Mutational analysis of an antibody Fv modelled against an MDMPI C-terminal domain-containing protein

Target, from Thermomonosporaceae (possibly a single domain of the protein): MDDGRTPELRLAALAAHLSARRLDVGLDSRGLRVRKAQAKGHVEDTISCRVRPEDGGRLWYFTSGGEPIAPADRVTDAAVFVLGHLAGEGR

Starting Fv: VH: EVKLVESGGGLVKPGGSLKLSCAASGFNFDGYVHSWIRQTPEKRLEWVATIYLIEGFTYYPDSVKGRFTISKDNARNTLYLQMSSLRSGDTALYYCTRFDVFDPESVVWGQGTTVTVSS VL: DVLMTQTPLSLPVSLGDQASISCRSSQSFRFFNGNNPVEWYLQKPGQSPKLLIYKTSNRASGVPDRFSGSGSGTDFTLKISRVEAEDLGVYYCFQNNFTHLTFGSGTKLEIK

The site comprised a target helix presenting Ala12, Ala15 and Ala16, the nearby Arg5, Arg10, His17 and Val75, and strands containing Asp24 to Leu27 and Arg33 to Arg35. In the starting model, the heavy chain (HC) lay along the helix and formed salt bridges with target Arg5 and Arg10. The light chain (LC) covered the strands with CDR-L1 and met the helix with CDR-L3. Residues are numbered sequentially along each chain. All structures and binding outcomes here were computed, not measured. Each variant was built on, and compared with, the current lead.

1. HC Asp100His/Phe102Leu raised predicted affinity and became the current lead. In CDR-H3, His100 gave up the aspartate's salt bridge with target Arg5 and lay against Glu8. Leu102 kept the contact with target Leu27 and exchanged Ala12 for Glu8 and Asp28, while HC Val101 took over Ala12. Removing a negative charge near Glu8 may have helped.

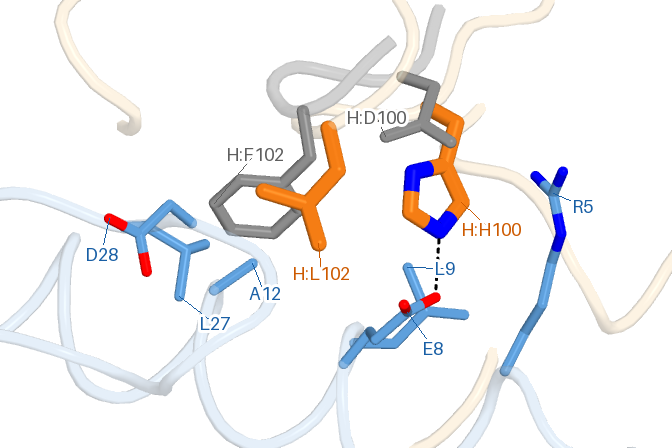
HC Asp100His/Phe102Leu, with old side chains gray, new ones orange and target residues, including Arg5, Glu8 and Leu27, blue. These views use one predicted model apiece and draw its polar contacts as dashes; a bond that most other predictions lack is treated as absent in the text.

2. HC Glu55Asp/LC Phe31Pro was predicted to bind far more tightly and was carried forward. The shorter acid in CDR-H2 lost its salt bridge with target Arg10 and rested against Val75, and LC position 31 lost a marginal contact with Val25. The pose shifted: HC Tyr52 gained target Ala13 and Ala16, HC Ile54 formed a backbone hydrogen bond with Arg10, and LC Arg30 lost its backbone pairing with Val25. Better seating on the helix plausibly explained the gain.

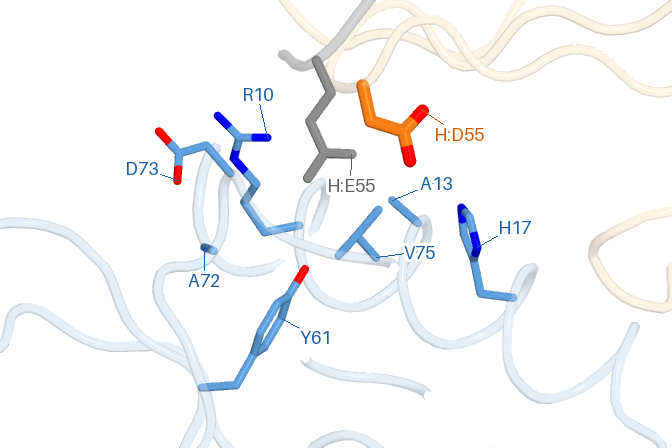
HC Glu55Asp with target Arg10, His17 and Val75.

3. HC Tyr52Trp/Val107Gly was predicted to be neutral, and the lead was retained. Trp52 covered target Ala12, Ala13 and Ala16 as tyrosine had, suggesting that this flat patch accepted either ring. HC position 107 made no stable contact in either form.

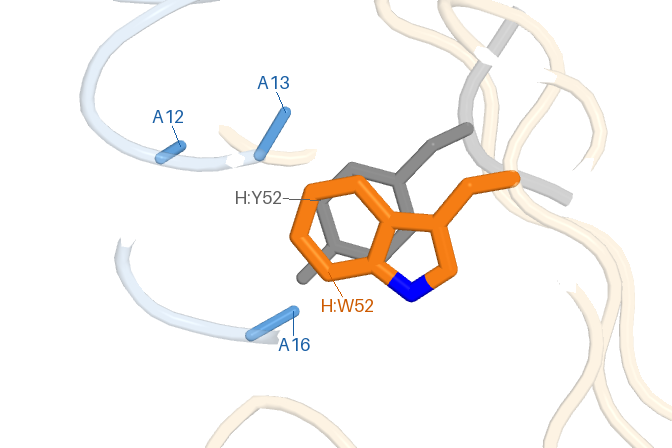
HC Tyr52Trp with target Ala12, Ala13 and Ala16.

4. With HC Tyr52Leu/Leu102Ser, the modelled interaction became much weaker. Leu52 reached only target Ala16, and Ser102 kept Leu27 but lost Glu8 and Asp28. The salt bridge between HC Asp103 and target Arg5 also disappeared. Both smaller side chains probably left too much surface uncovered.

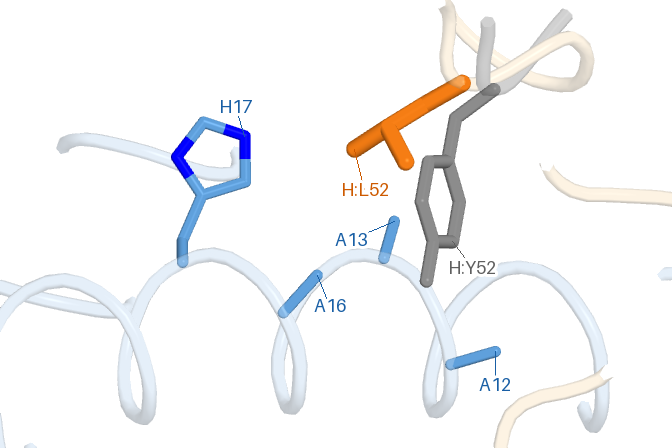
HC Tyr52Leu with target Ala12, Ala13, Ala16 and His17.

5. LC Phe32Ser/Thr99Phe sharply lowered predicted affinity. Phe32 had spread over target Asp24 to Gly26, Arg33 and Arg35, whereas serine only grazed Arg33. Phe99 added target Ser19 to the threonine's Ala16 and Ala20, but LC Asn97 lost its backbone hydrogen bond with Ser19. Exposure of the strands, crowding at the helix, or both could have been responsible.

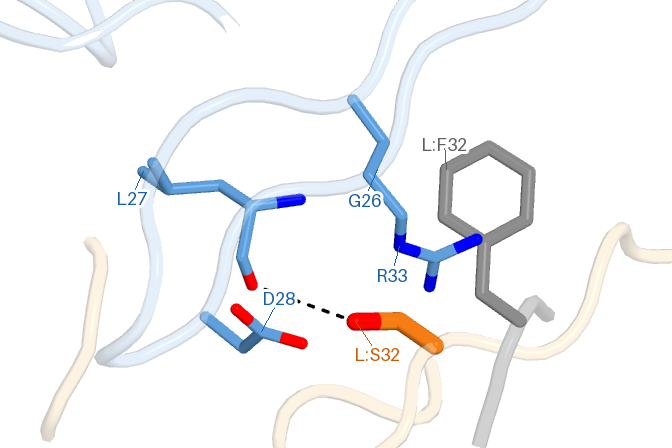
LC Phe32Ser with target Gly26 and Arg33, the old binder superposed on the new pose.

6. HC Asp103Tyr/LC Phe98Val was predicted to be deleterious. Tyr103 still touched target Arg5 but could not form the salt bridge. In CDR-L3, Phe98 had spanned from target Ala15 and Ala16 on the helix to Val25 and Leu27 on the strand, whereas valine reached only the alanines.

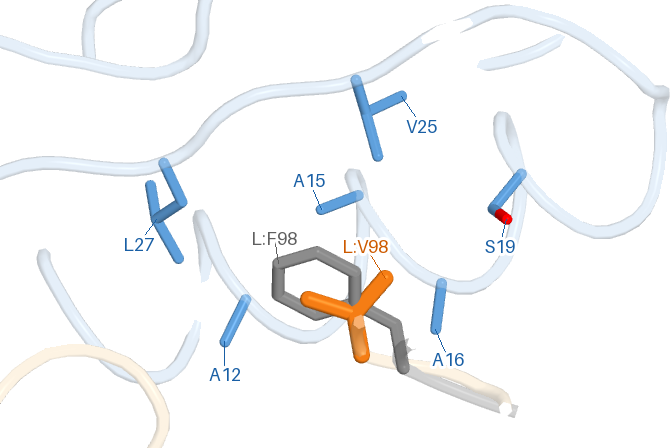
LC Phe98Val with target Ala15, Ala16, Val25 and Leu27.

7. Predicted affinity was lower for LC Asn33Gln/Phe98Met. Asn33 had been peripheral, and Gln33 gained a backbone-to-backbone hydrogen bond with target Val25. Met98 retained target Ala15, Ala16 and Val25 but lost Leu27, so a flexible chain may have filled this hydrophobic space less well than a ring.

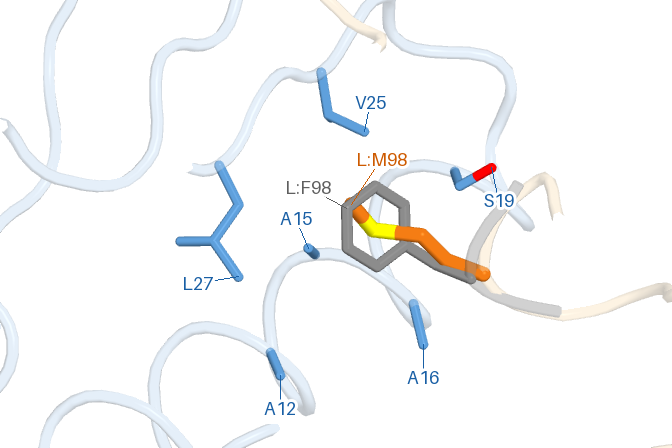
LC Phe98Met with target Ala15, Ala16, Val25 and Leu27.

8. HC Gly31Asp/Val33Ile strengthened the modelled interaction and became the current lead. In CDR-H1, Ile33 lightly touched target Leu9 and Ala12, which valine had not reached. Asp31 exchanged the glycine's faint contact with Leu9 for a position near target Asp3, a normally unfavorable pairing of like charges. The gain may have arisen indirectly, as HC Asp55 acquired a hydrogen bond to target His17 and HC Val101 met Leu27.

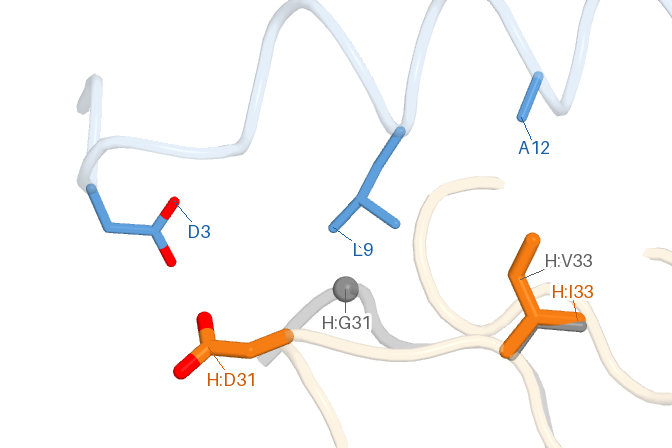
HC Gly31Asp/Val33Ile with target Asp3, Leu9 and Ala12, the old binder superposed on the new pose.

9. HC Asp31Asn/LC Phe98Thr was predicted to bind much more weakly. Asn31 removed the like-charge pairing and brushed target Thr6 and Leu9. Thr98 hydrogen-bonded to the backbone of target Ala15 but lost Val25 and Leu27. The polar contact was apparently a poor substitute for hydrophobic burial.

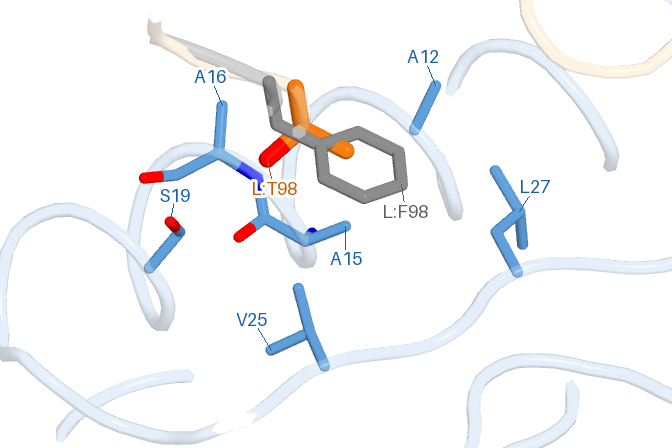
LC Phe98Thr with target Ala15, Ala16, Val25 and Leu27.

10. LC Phe32Val/Thr99Ile left predicted affinity essentially unchanged and was not adopted. Val32 retained only target Gly26 and Arg33 from the ring's broad footprint, while Ile99 added Ser19. Either the two changes offset each other, or a smaller hydrophobic residue sufficed on the strands.

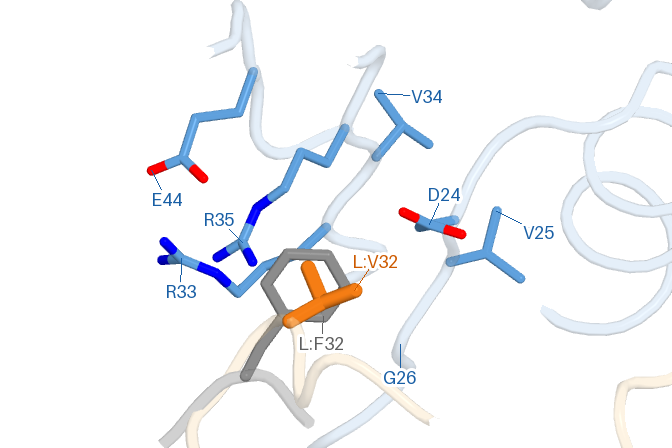
LC Phe32Val with target Asp24 to Gly26 and Arg33 to Arg35.

11. The modelled interaction weakened with HC Tyr52His/Phe57Tyr. His52 kept target Ala12 but lost Ala13 and Ala16. Tyr57 remained against target His17 and added a hydrogen bond to Thr76. As with leucine at HC position 52, incomplete coverage of the alanines was a likely cause.

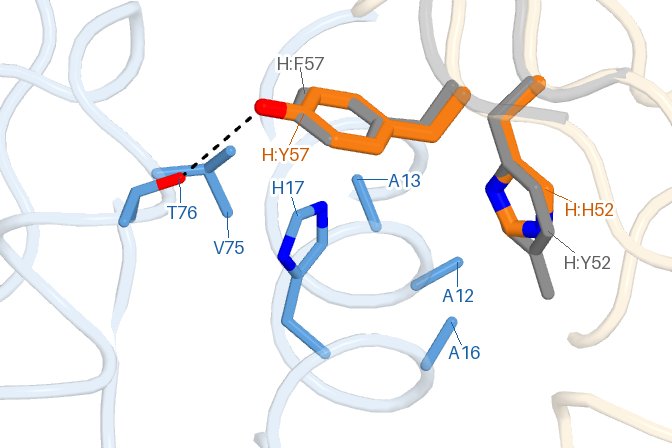
HC Tyr52His/Phe57Tyr with target Ala12, Ala13, Ala16, His17 and Thr76.

12. HC Phe57Ile/Tyr59Met was predicted to be strongly deleterious. The new residues kept their predecessors' respective partners, target His17 and Ala16, so direct contacts did not explain the result. However, HC Ile54 lost its backbone hydrogen bond with target Arg10, and HC Asp55 lost His17 and Val75, suggesting that CDR-H2 had loosened.

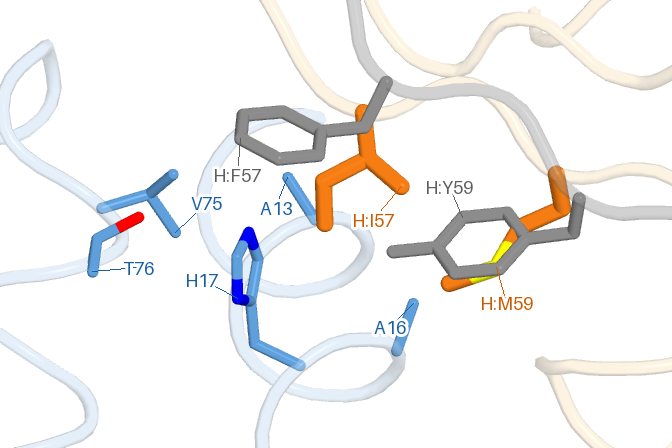
HC Phe57Ile/Tyr59Met with target Ala16, His17 and Val75.

13. Predicted affinity fell steeply for LC Asn33Ser/Phe98Pro. Ser33 lost the asparagine's slight contacts with target Arg30 and Arg33. Pro98 touched target Ala15, Ala16 and Ser19 but neither Val25 nor Leu27. LC Asn97 also lost its backbone hydrogen bond with Ser19, perhaps because proline constrained the loop.

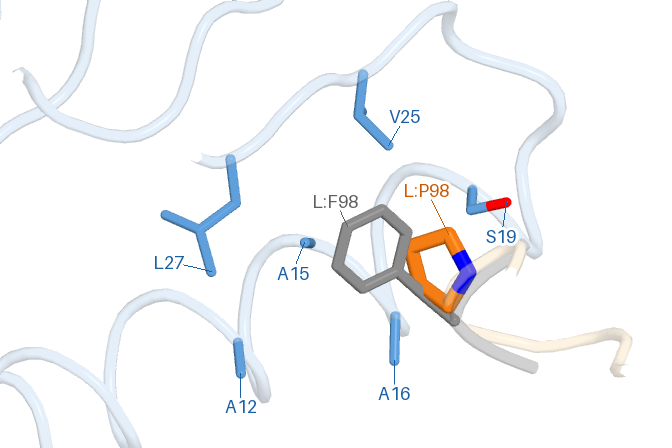
LC Phe98Pro with target Ala15, Ala16, Ser19, Val25 and Leu27.

14. HC Phe57Ser/Leu102Gln was predicted to bind about as tightly as the current lead, which was kept. Ser57 made only slight contact with target His17. Gln102 lost target Asp28 but retained Glu8 and Leu27, and hydrogen-bonded to the Glu8 backbone. Unless that bond masked a loss, the ring at HC position 57 was dispensable.

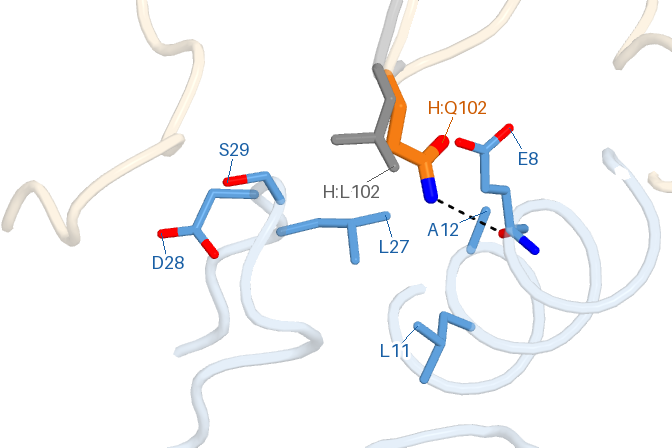
HC Leu102Gln with target Glu8, Leu27 and Asp28.

15. HC Asp31Val/LC Phe98Leu lowered predicted affinity. Val31 replaced the like-charge pairing with a hydrophobic contact to target Leu9, and HC His100 gained a hydrogen bond to Arg5. Leu98, however, reached neither target Val25 nor Leu27, and LC Asn97 lost its bond with Ser19. These losses seemed to outweigh the gains.

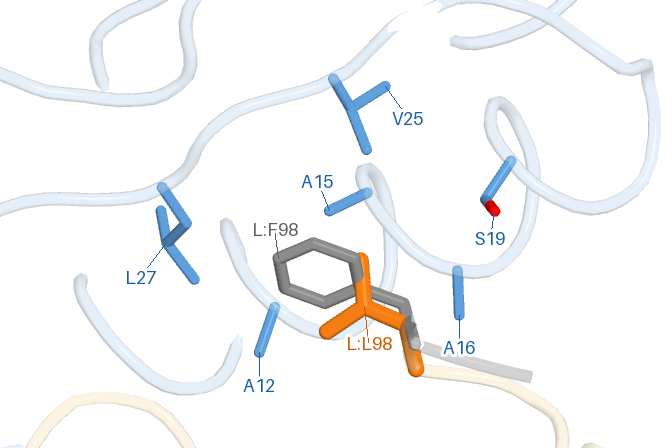
LC Phe98Leu with target Ala15, Ala16, Val25 and Leu27.

The best design overall was variant 8, which carried HC Gly31Asp/Val33Ile/Glu55Asp/Asp100His/Phe102Leu and LC Phe31Pro. It was predicted to bind far more tightly than the starting Fv, and its interface was modelled with confidence.

Final Fv: VH: EVKLVESGGGLVKPGGSLKLSCAASGFNFDDYIHSWIRQTPEKRLEWVATIYLIDGFTYYPDSVKGRFTISKDNARNTLYLQMSSLRSGDTALYYCTRFHVLDPESVVWGQGTTVTVSS VL: DVLMTQTPLSLPVSLGDQASISCRSSQSFRPFNGNNPVEWYLQKPGQSPKLLIYKTSNRASGVPDRFSGSGSGTDFTLKISRVEAEDLGVYYCFQNNFTHLTFGSGTKLEIK

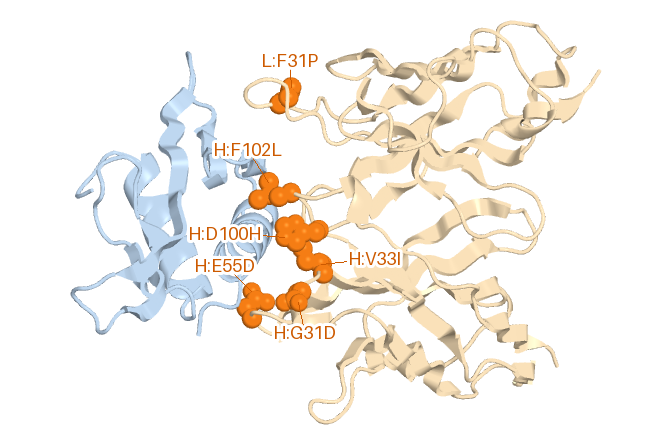
The final complex, with the target pale blue, the Fv pale orange and side chains differing from the start as orange spheres.

Because mutations were always paired, assignments to single positions remained inferences. The predictions favored aromatic coverage of the target's alanine-rich helix: tyrosine or tryptophan at HC 52, across Ala12, Ala13 and Ala16, and phenylalanine at LC 98, bridging to Val25 and Leu27. They also favored a hydrophobic residue at LC 32 over the strands, and leucine or glutamine at HC 102, long enough to span target Glu8 and Leu27. The favored polar contacts were HC Asp103 with target Arg5, HC His100 with Glu8 and HC Asp55 with His17, together with backbone hydrogen bonds from HC Ile54 to Arg10 and LC Asn97 to Ser19.

The changes to avoid, on these predictions, were leucine or histidine at HC 52, serine at LC 32 or HC 102, and joint replacement of HC Phe57 and Tyr59. The most consistent warning concerned LC Phe98: every replacement tried lost target Leu27 and accompanied weaker predicted binding, even when the variant gained a hydrogen bond.